The target is a CheW-like domain-containing protein from Paenibacillus.

Target sequence: MASADHYIELGIADESYGIKLGSIHEIIRMQEITFVPNHSKPYLKGVMNLRGSIVPIVSLRCRFGMNEITPNPATRIIVVNSDGLLVGLIVDNVQQVIALDDVQAPPERLGHLDGRFIAAIGQKNGKLIGILHMEYILEAG

Starting minibinder: MRRIIVIRIGDDGIEVEEVTEEELEEFINEFLEILRDDDYDDPWMIIIDLGDILIVILYFRRRR

Predicted complex (target, then binder):
Amino acid sequence: MASADHYIELGIADESYGIKLGSIHEIIRMQEITFVPNHSKPYLKGVMNLRGSIVPIVSLRCRFGMNEITPNPATRIIVVNSDGLLVGLIVDNVQQVIALDDVQAPPERLGHLDGRFIAAIGQKNGKLIGILHMEYILEAG
Amino acid sequence: MRRIIVIRIGDDGIEVEEVTEEELEEFINEFLEILRDDDYDDPWMIIIDLGDILIVILYFRRRR
């Protein structure tokens, strides 16, 4: 049997994206965050206390240049681990876990979205899924 | 192939099970439905990727 990687499928606006399961530390419901304005990186909304650890919170809508929405019952926080650093991502929803055994490099142009944010393109049931490049989204590299 | 261990912390206690990839998908998708169910008190899923072992911990207890 072919080995496949697992991805969490998440929604932002009307689009679906994937995050590799191995990059995820934790998935939880939306909770209140301590707002800390950041003029140079407005997508950094603030921090939350995750069982005694202070975790910075990023709005993926804001990072992608989309209009923010008011959190609702479907809003989730995905805590990712990037090189030992925990960061919480606010997403519109989390849809499912999927297995993808063949992901391809993204084209240089991927619509209006900044292509740096997409590490790979996968496909499920004829639907293209952009696999997020966490380092570029978090400006770690 | 790497080993996959699922630990479920629920109302009936703690269950530890080595699972297949298909079973992992089922457990995670079930947990994602639990996140939508307000009868559960702050559920969470933690993932620990050790390379040759993947550990997934699912916490789901009902509100009292």

Every structure and outcome described here is a computational prediction, and none comes from an assay.

The first round tries N29->Q/L35->D, both in the binder's helix. N29 hydrogen-bonds to the backbone of target V97. L35 rests against target R76, and its backbone hydrogen-bonds to target R29 and R76. All told, the variant is predicted to bind much more weakly, so the starting design remains the parent sequence, the best so far. No reliable bound structure emerges. Losing the leucine's nonpolar surface may matter, but the two swaps cannot be separated here.

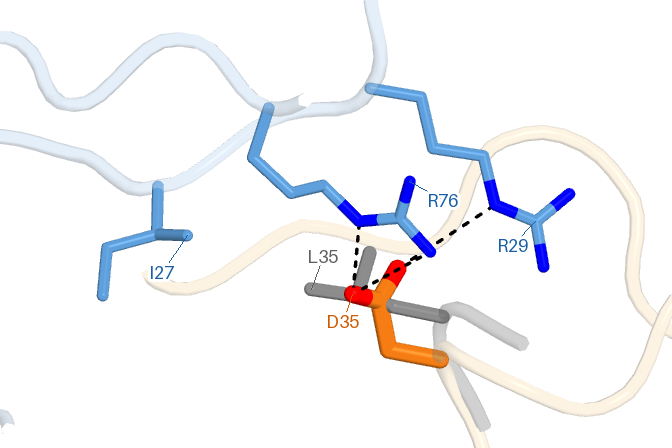
L35->D near target I27, R29 and R76, with the old side chain in gray, the new one in orange and the target's residues in blue. These views use one predicted model apiece and draw its polar contacts as dashes; the text goes by what most predictions agree on, which may be fewer bonds.

Next comes L32->E/P43->D. Binder L32, in the helix, lies against target V94 and Q96, while P43, in a loop, leans on target R29. Swap these in and the binder ends up far weaker in the prediction, with no dependable placement on the target. Both swaps put a charge where a nonpolar side chain makes contact, and the cost of stripping water from those carboxylates is a plausible reason.

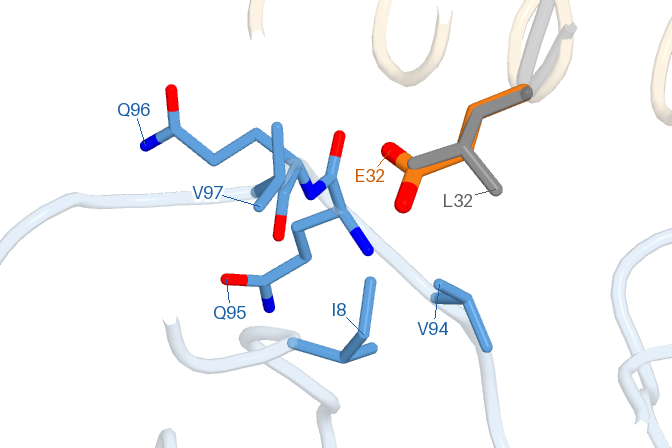
L32->E, overlaid on the parent's pose, with target I8, V94, Q95, Q96 and V97.

Round three changes neighboring loop residues with D42->W/P43->L. Binder D42 only grazes target R29, the arginine that P43 rests on. Our model suggests that the pair greatly hinders recognition, and it settles on no clear complex. Leucine keeps position 43 nonpolar, so proline's ring may also be needed to shape the loop, although the bulky tryptophan could be responsible instead.

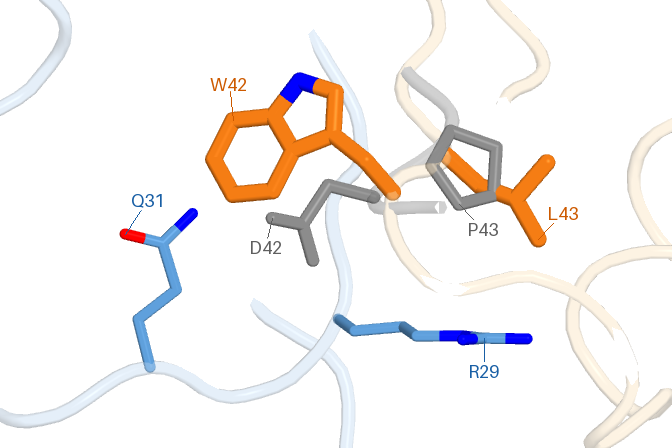
D42->W/P43->L with target R29 and Q31.

Round four tests E21->D/N29->Q in the helix. Binder E21 touches target H6, and N29 bonds to the backbone of target V97. Our calculations indicate that the pair is roughly neutral toward complex formation, and the parent sequence stays. D21 still meets H6. Q29 gives up the hydrogen bond and lies against target Q96, while binder E25 loses contact with V97. Glutamine seems tolerable at 29, which casts suspicion on L35->D in the first round.

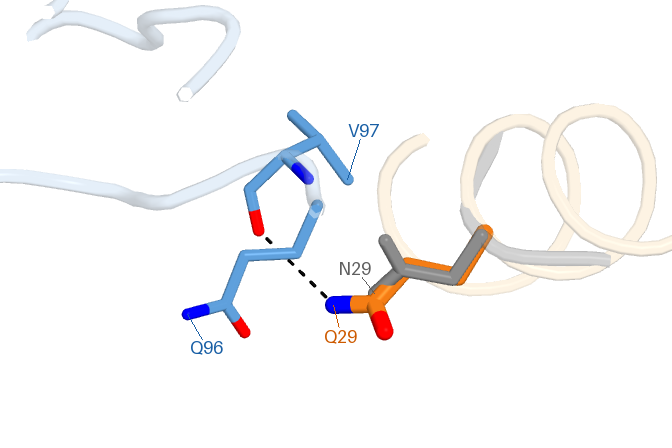
N29->Q with target Q96 and V97.

In round five, E21->Q/L24->G alters the binder's contact with target H6 and a helix leucine that brushes target L21. The pair is worth a look because it is predicted to impair binding. Q21 actually gains hydrogen bonds, to H6 and the backbone of target M1, and binder N29 reaches target Q96. However, G24 hardly touches anything, and binder I28 loses its contact with target L21. Glycine tends to destabilize helices, and weaker nonpolar packing may outweigh the new polar bonds.

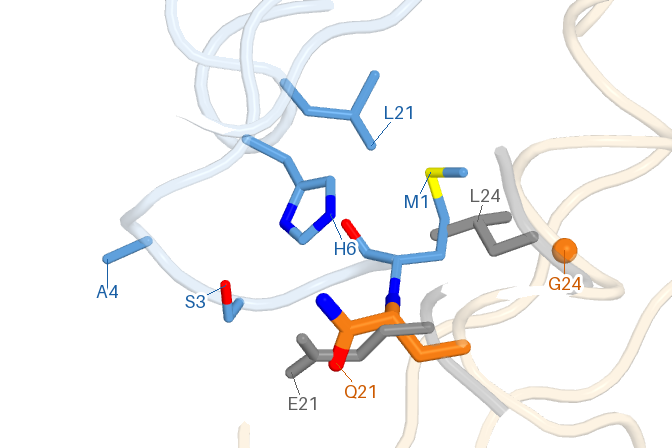
E21->Q/L24->G with target M1, S3, A4, H6 and L21.

Round six pairs E25->P/I47->T. In the helix, binder E25 hydrogen-bonds to target H6 and lies against H6 and V97. In the third strand, I47 nestles against target L21 and I24 and pairs backbone to backbone with target H25. The change hurts predicted binding badly. P25 keeps the packing but loses the hydrogen bond, and proline probably strains the helix. T47 keeps the strand pairing and bonds to the backbone of I24, but gives up the nonpolar contacts that this patch appears to need.

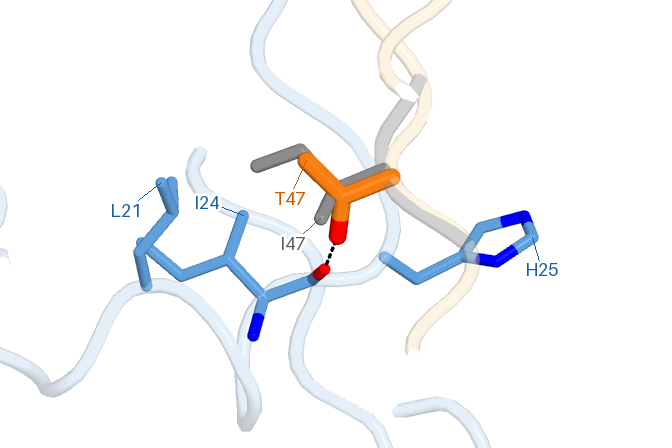
I47->T with target L21, I24 and H25.

Round seven makes the swaps F31->L/P43->K/L54->Y. Binder F31 in the helix and L54 in the fourth strand lightly touch target I27 and L21, respectively, and P43 sits against target R29. All told, the variant is expected to bind far more weakly, and it yields no trustworthy complex. Lysine would bring a positive charge near R29, but acidic and nonpolar replacements at 43 have also fared poorly, so the loss of proline is the common thread. The other swaps may disturb the binder's own core.

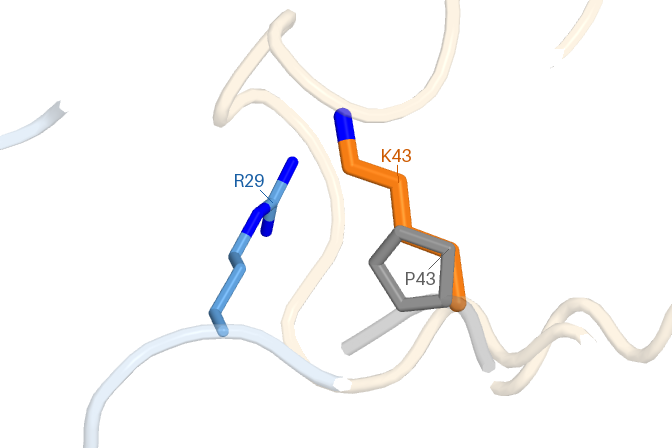
P43->K, overlaid on the parent's pose, with target R29.

Round eight tries E21->P/L24->F/I46->V. Binder E21 meets target H6, L24 skims target L21, and I46 in the third strand lies against target E26. Swap these in and the modelled binder ends up weaker. P21 makes no consistent contact, V46 still touches E26, and F24 reaches both H6 and L21. Binder I28 again loses target L21, as it does with glycine at 24, so leucine may be the size that keeps this part of the helix seated.

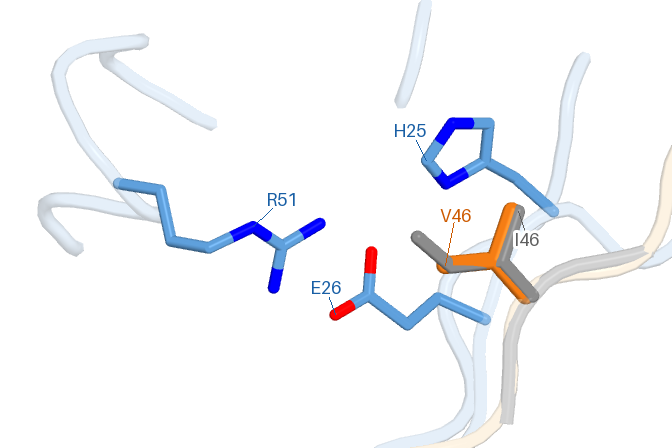
I46->V with target H25, E26 and R51.

Round nine combines D38->P/I46->R/I47->V. Binder D38 is a loop residue at the fringe of target R29, I46 contacts target E26, and I47 covers target L21 and I24. Our model suggests that the combination enhances recognition, and it becomes the parent sequence. R46 forms a salt bridge with E26 and lies along target H25, despite the like charge of target R51 nearby. V47 preserves the nonpolar contacts and strand pairing, P38 stays peripheral, and binder W44 now rests on E26 and R51. Matching the glutamate with a positive charge is an attractive explanation, though no swap is tested alone.

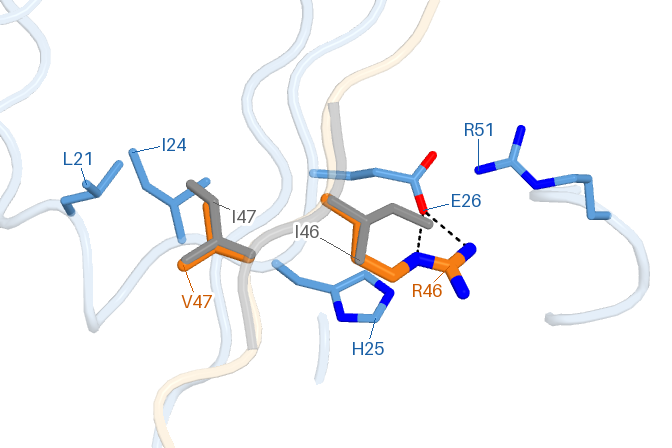
I46->R/I47->V with target L21, I24, H25, E26 and R51.

Round ten applies L35->T/P38->S/M45->V to this parent. Binder L35 engages target R29 and R76, and P38 lies just within reach of R29. M45, in the third strand, both packs against target I27 and pairs with its backbone. Our calculations indicate that these swaps strongly disfavor complex formation, leaving no credible bound arrangement. Threonine and valine are short and branch close to the backbone, so they may fail to fill the space that leucine and methionine occupy.

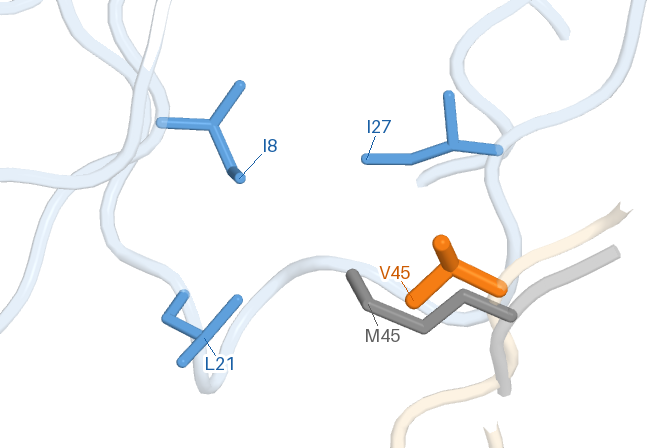
M45->V with target I8, L21 and I27.

Round eleven tests N29->H/M45->R, replacing the binder's partners for the backbone of target V97 and for target I27. This pair is instructive because it sharply impairs predicted binding. The model cannot place the binder with confidence. Arginine is long and flexible like methionine, but its charge would likely be unwelcome against an isoleucine. The histidine's share is unknown.

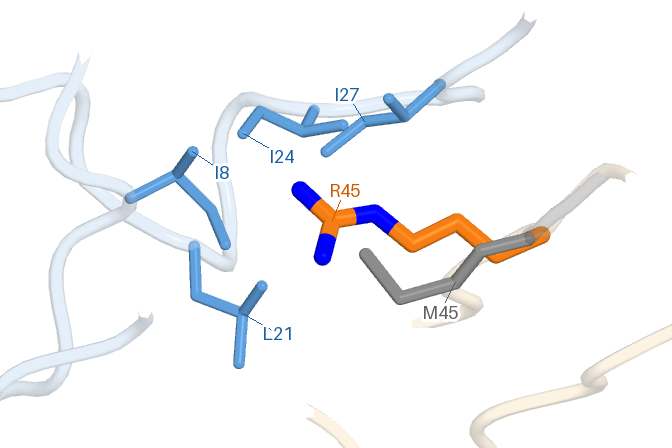
M45->R, overlaid on the parent's pose, with target I8, L21, I24 and I27.

Round twelve introduces E25->D/I34->E in the helix. Binder E25 spans target H6 and V97, and I34 hydrogen-bonds to target R29 through its backbone. The change is computed to hurt binding severely. Both hydrogen bonds survive and D25 still touches V97, but the shorter side chain no longer packs against H6. That small loss does not readily explain so large a drop, and a cost to the binder's own fold is possible.

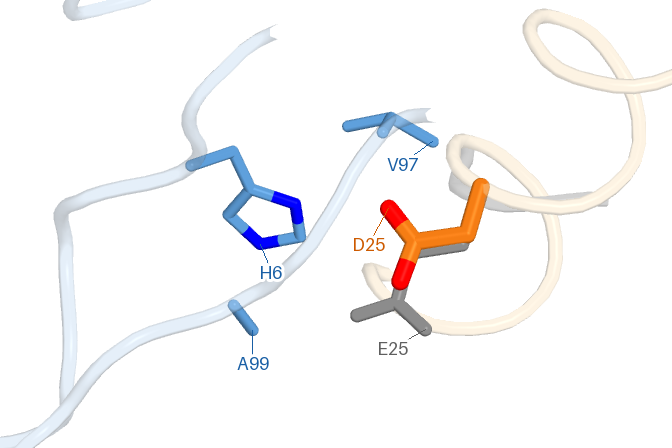
E25->D with target H6, V97 and A99.

Round thirteen tries E21->S/L32->I, also in the helix. Binder E21 leans on target H6, and L32 on target V94 and Q96. All told, the variant is predicted to bind more strongly, and it is carried forward as the parent sequence. S21 hydrogen-bonds to H6, I32 adds target Q95 to its contacts, and binder L24 now rests on H6. Isoleucine's shape may suit this target strand better. The hydrogen bond alone is an uncertain explanation, since Q21 also makes one in a weaker variant.

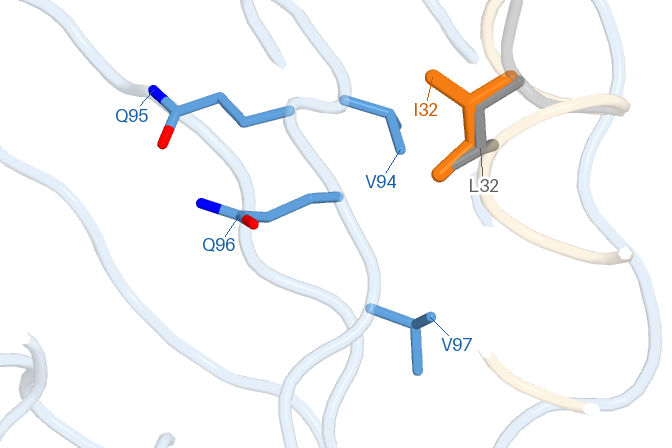
L32->I with target V94, Q95, Q96 and V97.

Round fourteen tests L35->D/M45->L, at the binder's contacts with target R29 and R76 and with target I27. Swap these in and the binder ends up much weaker in the calculation. D35 forms salt bridges with both arginines, and L45 keeps the packing and pairing with I27. Elsewhere some contacts are gained, but binder I34 loses its backbone bond to R29, N29 loses target Q96, and W44 loses target E26. Salt bridges evidently do not guarantee a gain, perhaps because the surrounding fit suffers.

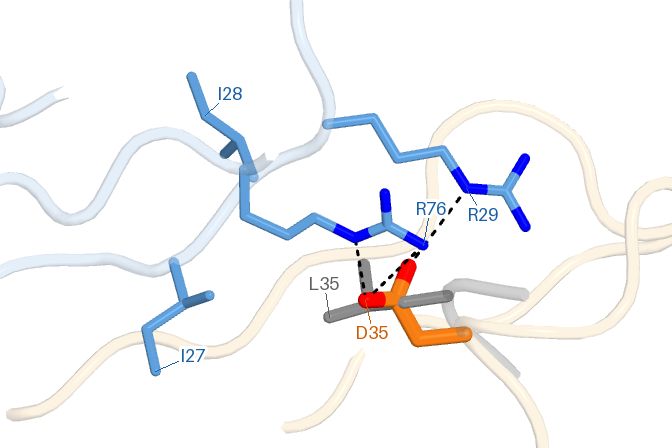
L35->D with target I27, I28, R29 and R76.

Round fifteen makes the conservative swaps I32->V/L35->I. Binder I32 covers target V94, Q95 and Q96, while L35 sits by target R29 and R76. Our model suggests that the pair hinders recognition. V32 reaches only V94. I35 keeps its backbone bonds and adds packing against target I28 and R29, yet binder I34 again loses its bond to R29, and N29 loses Q96. Valine may be too small at 32, and leucine's particular shape may help position the end of the helix.

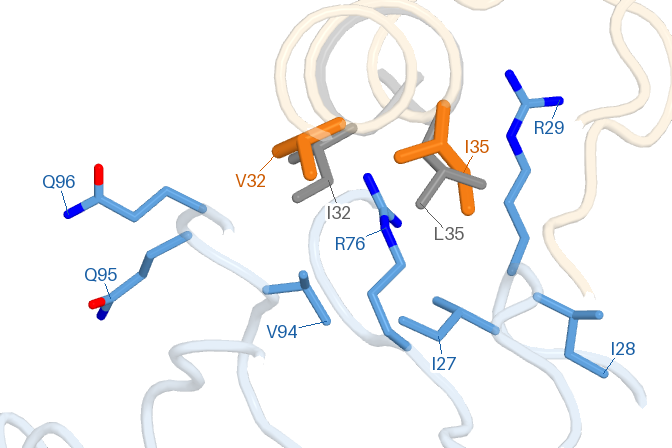
I32->V/L35->I with target I27, I28, R29, R76, V94, Q95 and Q96.

Round sixteen examines E25->K/V47->A. Binder E25 bonds to target H6 and touches V97, and V47 covers target L21 and I24 while pairing with H25. Our calculations indicate that the pair heavily disfavors complex formation. K25 keeps V97 but loses H6 and approaches the like charge of target K124. A47 retains only L21, losing I24 and the strand pairing. Charge repulsion and an underfilled nonpolar patch could each contribute.

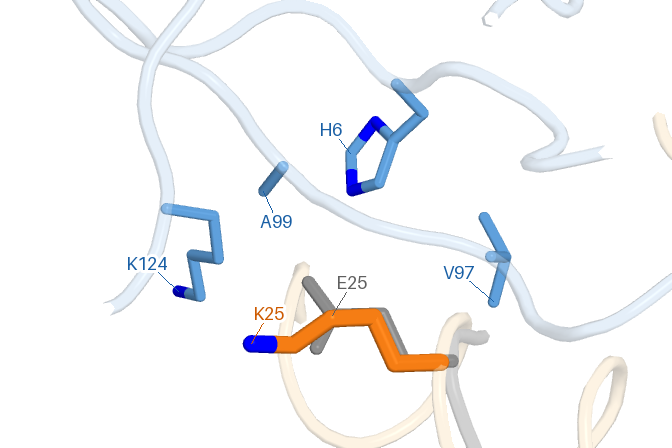
E25->K with target H6, V97, A99 and K124.

Round seventeen tries I28->Y/L35->K in the helix. Binder I28 fits against target L21 and V97, and L35 adjoins target R29 and R76. The pair deserves attention because it greatly impairs predicted binding, and no convincing complex results. Tyrosine may be too large for its site. Lysine would face two arginines, although variants with acidic, polar and nonpolar replacements for L35 also lose ground, suggesting that shape matters as well as charge.

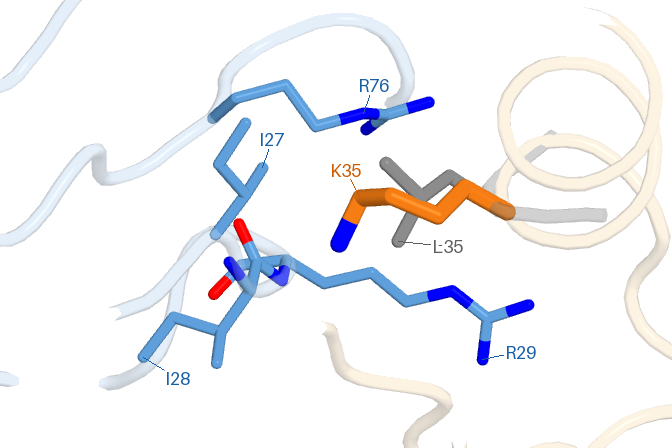
L35->K, overlaid on the parent's pose, with target I27, I28, R29 and R76.

The best design is the parent sequence from round thirteen, carrying E21->S/L32->I/D38->P/I46->R/I47->V. It is predicted to bind better than the starting design, with a confidently modelled interface.

Final sequence: MRRIIVIRIGDDGIEVEEVTSEELEEFINEFIEILRDPDYDDPWMRVIDLGDILIVILYFRRRR

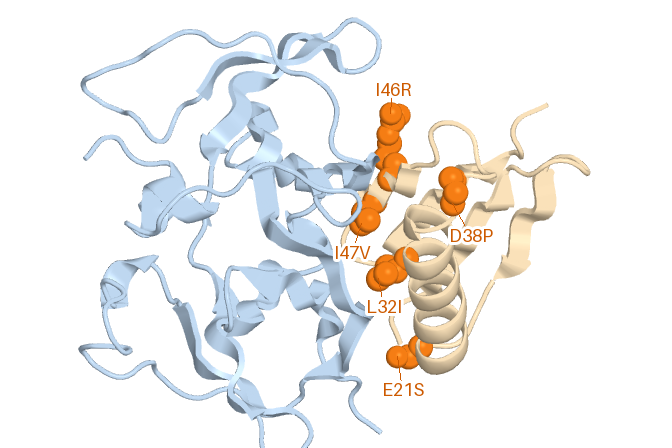
The whole final complex, with the target in pale blue, the binder in pale orange and side chains that differ from the start as orange spheres.

The predictions favor a binder that pairs a strand with target H25 and I27 and lays a helix across target H6, L21 and V94 through V97. On the strand, they favor methionine at 45 against I27, arginine at 46 opposite target E26, and valine or isoleucine at 47 over L21 and I24. On the helix, they favor serine at 21 and glutamate at 25 for H6, leucine at 24, and isoleucine at 28 and 32. Target R29 and R76 are best met by backbone hydrogen bonds from the helix end and following loop, with binder L35 and P43 retained.

The predictions argue against charges at the binder's nonpolar contacts, shrinking position 32 or cutting 47 down to alanine, putting glycine or proline into the contacting stretch of helix, and trading L35 for salt bridges. Because every round combines swaps, these preferences for individual positions remain inferences.